# Side-chain recognition between a nanobody and a helix-turn-helix protein

The surface covered by this nanobody (VHH) was mostly helical, a patch of nonpolar side chains bordered by charged residues and short loops. It belonged to a helix-turn-helix domain-containing protein from Alphaproteobacteria. All structures and binding outcomes described here were computed, and none came from an assay.

Target sequence, possibly one domain of the protein: MQSANDNIIEGDLLVGAKAIARFLGITQRQAYRLTTDRIIPSMKLGGTVAARRSSLVRWMSEAEAQAARAA

Starting nanobody: EVQLLESGGGLVQPGGSLRLSCAASGFTISDVLISWVRQAPGKGPEWVSGIGGPGGTTYYADSVKGRFTISRDNSKNTLYLQMNSLRAEDTAVYYCARLNDRDPYSGSFYRGQGTLVTVSS

A model of the two together, with the target as the first chain:
């Protein structure tokens, strides 16, 4: 696998913690933790975590409503 | 030092249009999910629209589909919300928001001070 110039897979599915991290604007380590603690909706594809962009948007919309209400 | 600055709000008649802007600094908007959220007086926040990823896929709440258009200008690192066919129920303070990378585990978000949109006949 060429890693130096590989792009994140396009479409609704984000494959790997790096792709998820970029989409959310966080570090890869943070994205890993969000998936392992099941804070964000995710799945496993073999040994790799994945998430749908549409699911993360839905999660974010719900979390924004909850967080702003608490503040 | 993520900063978001909303502008473009104002008083408009029903059926009118406004374009909101969100100037972002401290990150590149083209790579991350960024959203518009609004809060009407005395109400909880309501997610309105989002845009994210390299392809710039857009997402809309049902209440605004067909009337609002989210876009971004990556050369200016700026997010836009074109609001058409405005209604009284669109009256709210509008914020742009992204996940807080200092504490994403608690579900907190960066947002600016907001820009007031008032739709009144």

Residues are numbered sequentially along each chain, without an antibody numbering scheme. Every substitution was made in the binder, and each design was built on and compared with the current lead, initially the starting nanobody.

1. The first design had threonine in place of Leu33, a CDR1 residue that lay against target Phe23, Val57 and Met60 and shared a backbone hydrogen bond with that phenylalanine. The substitution was predicted to render the binder far less potent than the current lead. No reliable pose emerged. Threonine, small and polar, probably covered this nonpolar patch poorly.

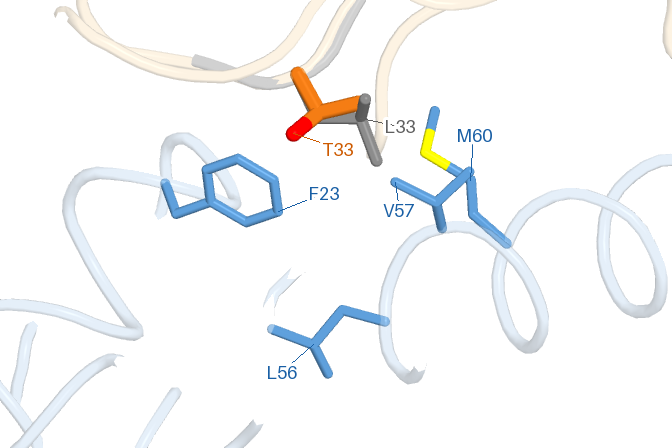
Threonine in place of Leu33, overlaid on the earlier pose near target Phe23, Val57 and Met60, with the old side chain gray, the new one orange and target residues blue. Only one of the repeated predictions is pictured each time, with dashes for its possible hydrogen bonds; only those that persist from model to model count as bonds in the text.

2. This design combined isoleucine in place of Leu33, arginine in place of Ser35 and tyrosine in place of Gly107. The leucine had covered the patch around target Phe23, while the serine grazed target Met60 and the glycine target Ala63 and Ala67. Against the current lead, the combination lost heavily on predicted binding. Its position on the target was uncertain, and no single substitution could be blamed.

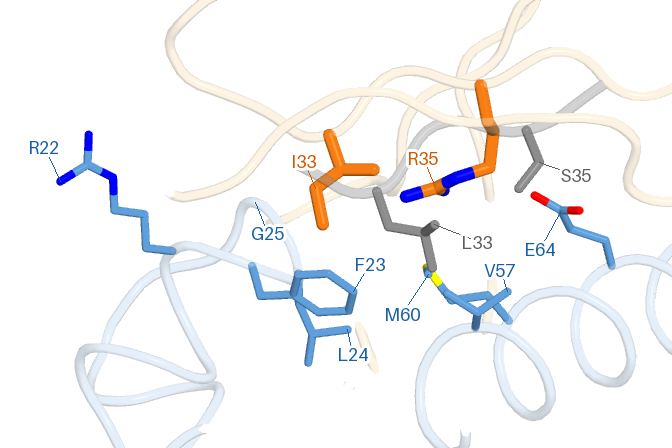
Isoleucine in place of Leu33 and arginine in place of Ser35, with target Phe23, Val57, Met60 and Glu64.

3. Next came tyrosine in place of Gly55, isoleucine in place of Tyr59 and tyrosine in place of Ala97. In CDR2, Gly55 had no lasting contact and Tyr59 rested on target Ser54 and Val57; in CDR3, Ala97 brushed target Met60 and Glu64. The substitutions made the modelled nanobody bind much worse. Without a dependable pose, lost aromatic packing and crowding by the new tyrosines both remained possible causes.

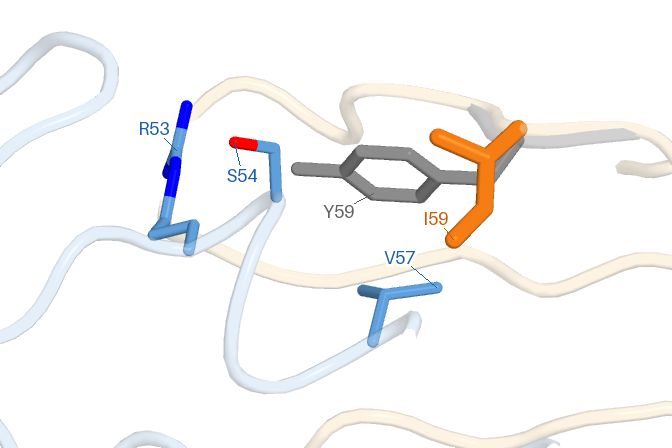
Isoleucine in place of Tyr59, overlaid on the earlier pose near target Arg53, Ser54 and Val57.

4. Isoleucine in place of Leu33, over the nonpolar patch, was joined by lysine in place of Arg98 and valine in place of Tyr105, both in CDR3. The arginine had hydrogen-bonded to the backbone of target Gly25, and the tyrosine had touched target Gln30, Arg33 and Leu34. Under these substitutions, computed binding was worse. New contacts could not be assigned, so the cause stayed open.

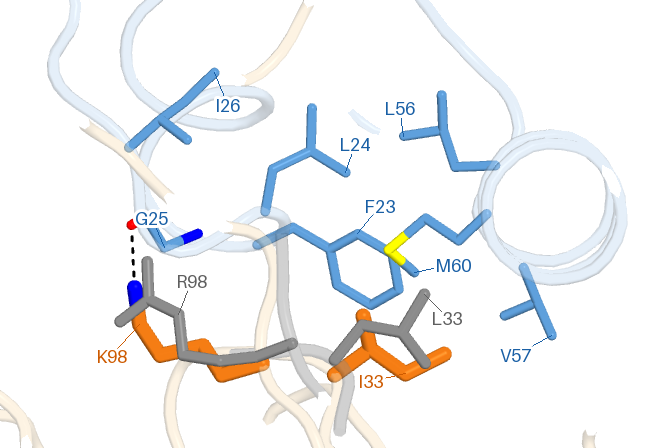
Isoleucine in place of Leu33 and lysine in place of Arg98, with target Phe23, Gly25, Val57 and Met60.

5. Tyrosine in place of Leu33 changed only the residue facing target Phe23, Val57 and Met60. As a result, predicted affinity increased greatly, and this design became the current lead. Tyr33 kept the same partners and the backbone hydrogen bond, while binder Ser35 gained a hydrogen bond to target Glu64. The broad ring plausibly covered the patch more fully than leucine or threonine could.

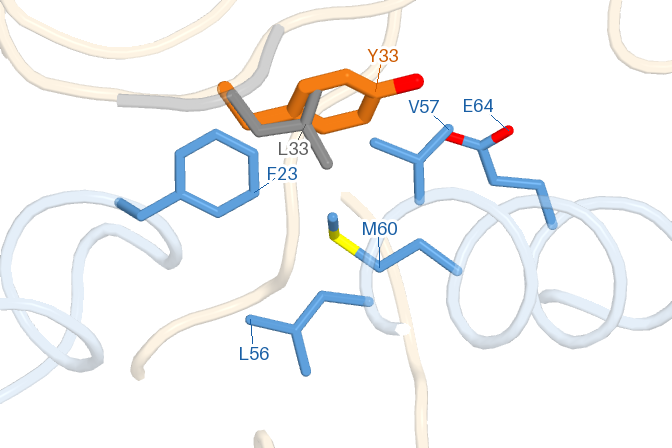
Tyrosine in place of Leu33, with target Phe23, Val57, Met60 and Glu64.

6. This design carried alanine in place of Asp31, arginine in place of Tyr59 and proline in place of Phe109. The aspartate had formed a salt bridge with target Arg22, the tyrosine had met target Val57, and the phenylalanine had lain across target Met60, Ala63 and Glu64. Together the substitutions were expected to leave the binder far less potent. No pose was convincing, though removing both aromatic rings may have cost important packing.

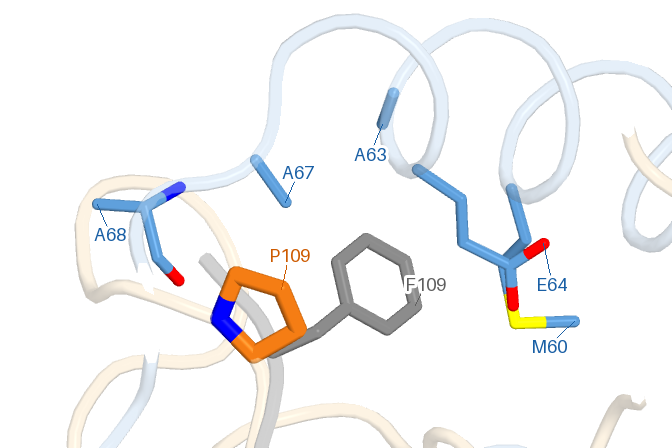
Proline in place of Phe109, overlaid on the earlier pose near target Met60, Ala63 and Glu64.

7. Asparagine in place of Tyr105 altered a CDR3 residue that spanned target Gln30, Arg33, Leu34 and Ile39. Against the current lead, it lost by a wide margin on predicted binding. Asn105 still reached target Leu34 and Ile39 but no longer Gln30 or Arg33, suggesting that a short amide could not span the surface the ring had covered.

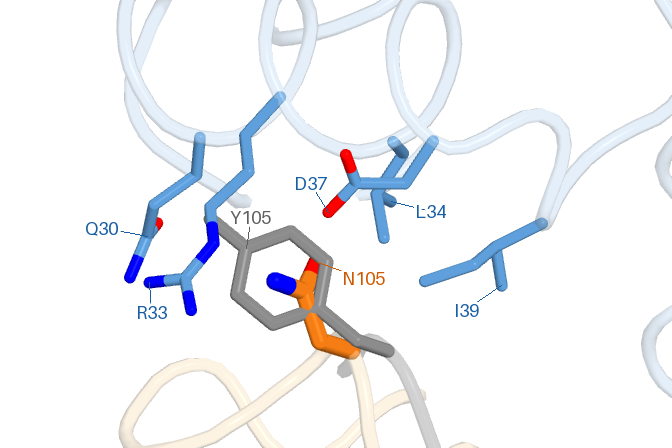
Asparagine in place of Tyr105, with target Gln30, Arg33, Leu34 and Ile39.

8. Tryptophan in place of Tyr33 came with lysine in place of Ser35 and tyrosine in place of Asp101. Tyr33 had occupied the nonpolar patch, Ser35 had bonded to target Glu64, and Asp101 had touched target Ile26 while its backbone bonded to target Gln30. In the model, this set made the nanobody bind far worse, with no trustworthy pose. Tryptophan may have been too bulky, but its effect was not isolated.

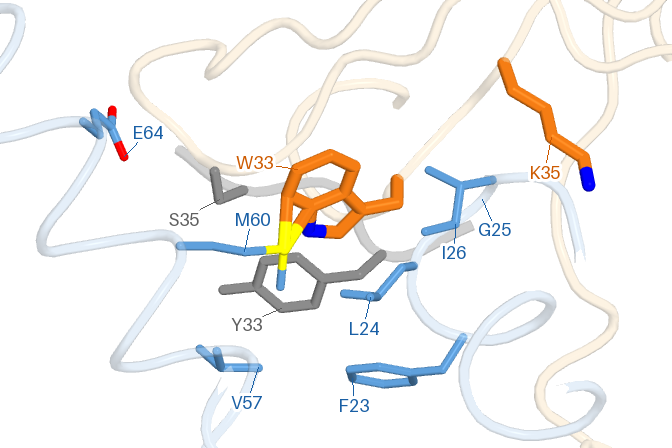
Tryptophan in place of Tyr33 and lysine in place of Ser35, with target Phe23, Val57, Met60 and Glu64.

9. Glutamine in place of Asp31 changed the CDR1 residue paired with target Arg22. Under this substitution, predicted binding was essentially unaffected, and the current lead kept its aspartate. Gln31 made no salt bridge and only skimmed target Arg22 and Phe23. The bridge had apparently contributed little, as often happens when water competes for both charges.

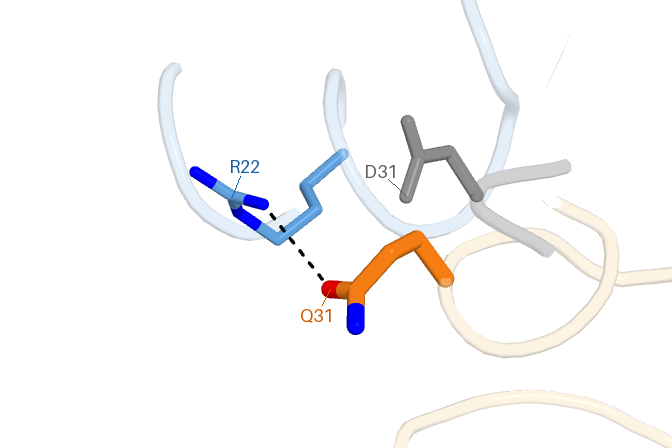
Glutamine in place of Asp31, with target Arg22.

10. This design had isoleucine in place of Val32, lysine in place of Ser35 and valine in place of Tyr110. Val32 had rested on target Gly25, Ser35 had bonded to target Glu64, and Tyr110 had no regular partner on the target. As a result of these substitutions, computed affinity increased, and all three passed into the new current lead. Ile32 stayed on target Gly25, and Val110 still lacked a consistent contact. Lys35 formed a salt bridge with target Glu64 and a hydrogen bond to the backbone of target Met60, while binder Phe109 lost touch with target Ala63. The lysine's bonds offered a plausible explanation, but it was never tested alone and had also been present in design 8.

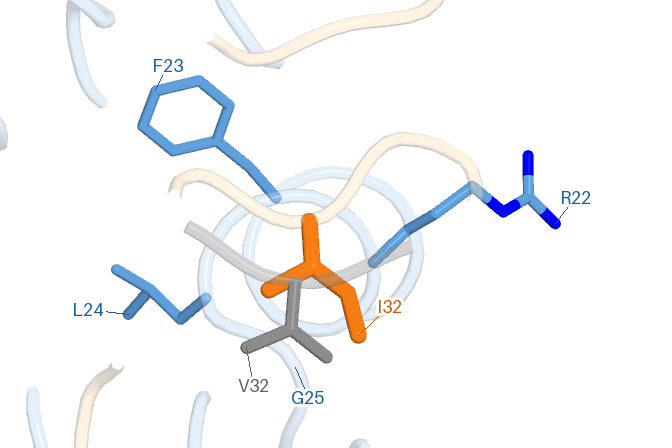
Isoleucine in place of Val32, with target Arg22, Phe23, Leu24 and Gly25.

11. Leucine in place of Ile32, phenylalanine in place of Tyr59 and glycine in place of Phe109 came together. The old residues had touched, in turn, target Gly25, target Val57, and target Met60 and Glu64. The set was predicted to render the binder much less potent. The complex could not be modelled with confidence, leaving each substitution's share unknown.

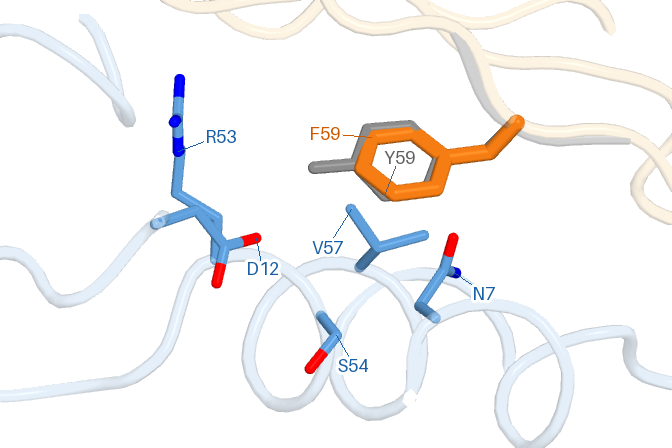
Phenylalanine in place of Tyr59, overlaid on the earlier pose near target Asp12, Arg53, Ser54 and Val57.

12. Lysine in place of Phe109 changed only the CDR3 residue lying on target Met60 and Glu64. Against the current lead, it lost heavily on modelled binding and yielded no reliable pose. Although lysine could in principle pair with the glutamate, the site seemed to prefer a broad nonpolar face against the methionine.

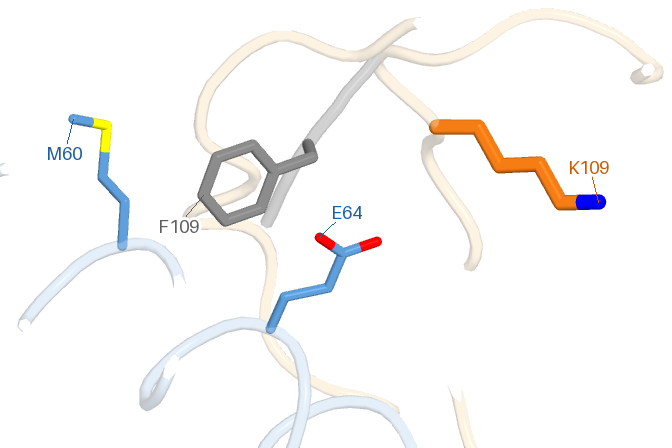
Lysine in place of Phe109, overlaid on the earlier pose near target Met60 and Glu64.

13. This design used tyrosine in place of Asp31, arginine in place of Gly53 and tyrosine in place of Arg98. In the current lead, Asp31 only grazed target Arg22 and Phe23, Gly53 brushed target Phe23 and Arg53, and Arg98 bonded to the backbone of target Gly25. The substitutions made the nanobody bind far worse in the prediction. No clear pose was available to distinguish among crowding, repulsion from target Arg53 and loss of the hydrogen bond.

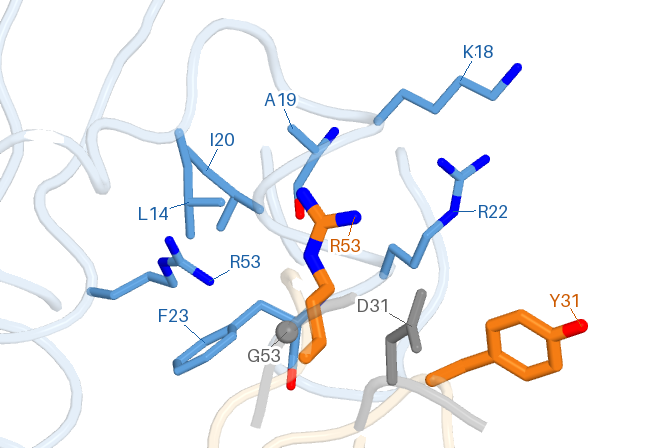
Arginine in place of Gly53 and tyrosine in place of Asp31, overlaid on the earlier pose near target Arg22, Phe23 and Arg53.

14. Serine in place of Thr57 accompanied serine in place of Asp101 and glycine in place of Phe109. The threonine had just reached target Arg53, the aspartate's backbone had bonded to target Gln30, and the phenylalanine had covered target Met60 and Glu64. Under this combination, expected binding was worse. Ser57 hydrogen-bonded to target Arg53, Ser101 kept the backbone bond, and the Gly109 backbone bonded to target Glu64. Binder Tyr105 gained packing and a hydrogen bond with target Asp37 but left target Gln30. Binder Lys35 lost its bond to target Met60, and binder Val37 its contact with target Glu64. The new hydrogen bonds apparently did not compensate for what was lost.

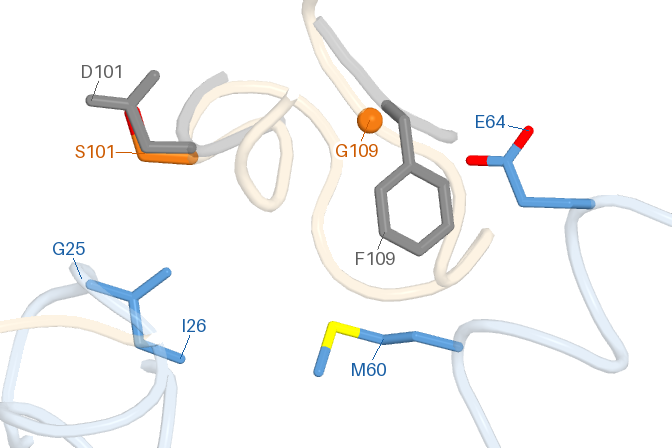
Serine in place of Asp101 and glycine in place of Phe109, with target Gly25, Ile26, Met60 and Glu64.

15. Valine in place of Tyr105 changed the residue lying across target Gln30, Arg33, Leu34 and Ile39. As a result, predicted affinity decreased sharply. Like asparagine, valine retained only target Leu34 and Ile39. Binder Lys35 also lost its bond to target Met60, and binder Trp47 its contact with target Ser61. Since polar and nonpolar replacements fared alike, the ring's reach probably mattered more than hydrophobicity alone.

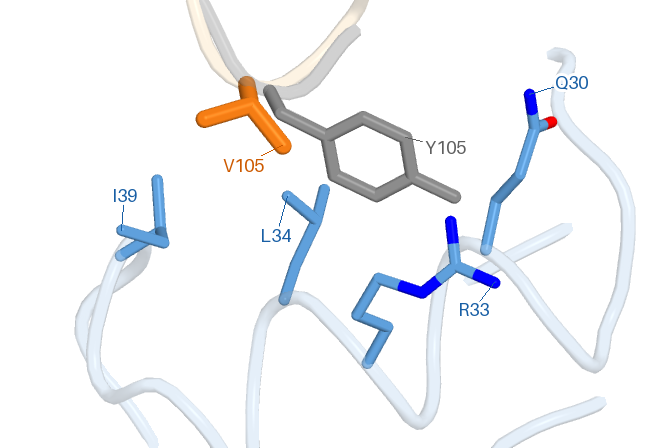
Valine in place of Tyr105, with target Gln30, Arg33, Leu34 and Ile39.

16. Methionine in place of Asp101 altered a CDR3 residue whose backbone bonded to target Gln30. It was predicted to render the binder less potent than the current lead. Met101 preserved that bond and added packing against target Ile26, so the contacts did not explain the decline.

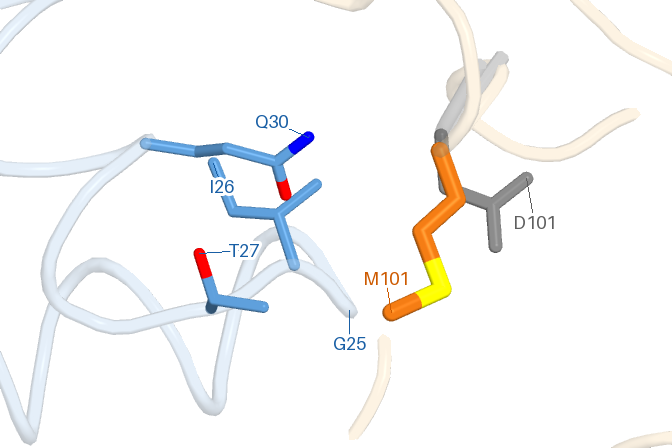
Methionine in place of Asp101, with target Gly25, Ile26, Thr27 and Gln30.

Design 10 ranked best overall, differing from the start by Ile32, Tyr33, Lys35 and Val110. Its predicted binding was far better than that of the starting nanobody, and its interface was modelled with moderate confidence.

Its sequence: EVQLLESGGGLVQPGGSLRLSCAASGFTISDIYIKWVRQAPGKGPEWVSGIGGPGGTTYYADSVKGRFTISRDNSKNTLYLQMNSLRAEDTAVYYCARLNDRDPYSGSFVRGQGTLVTVSS

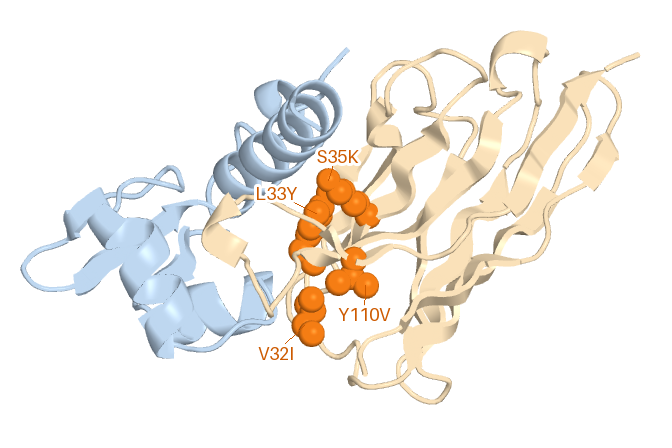
The whole final complex, with the target pale blue, the binder pale orange and the side chains that differ from the start as orange spheres.

The predictions favored three aromatic side chains on the binder: Tyr33 on target Phe23, Val57 and Met60; Tyr105 across target Gln30, Arg33, Leu34 and Ile39; and Phe109 on target Met60 and Glu64. Single substitutions supported each of these, and also favored aspartate over methionine at binder position 101.

The evidence was less direct for Lys35 paired with target Glu64, Ile32 and Arg98 at target Gly25, and Tyr59 on target Val57, because these binder positions were changed only in combinations. Binder Leu99 and Pro104, with framework Val37, Pro45 and Trp47, supplied further packing but were never varied. Binder position 31 tolerated glutamine and seemed not to need a salt bridge.

The predictions disfavored threonine at binder position 33, short side chains at 105 and lysine at 109, as well as every combination that put glycine or proline at 109. On this surface they chiefly favored keeping broad rings against the helices, and an added hydrogen bond or contact did not by itself ensure better predicted binding.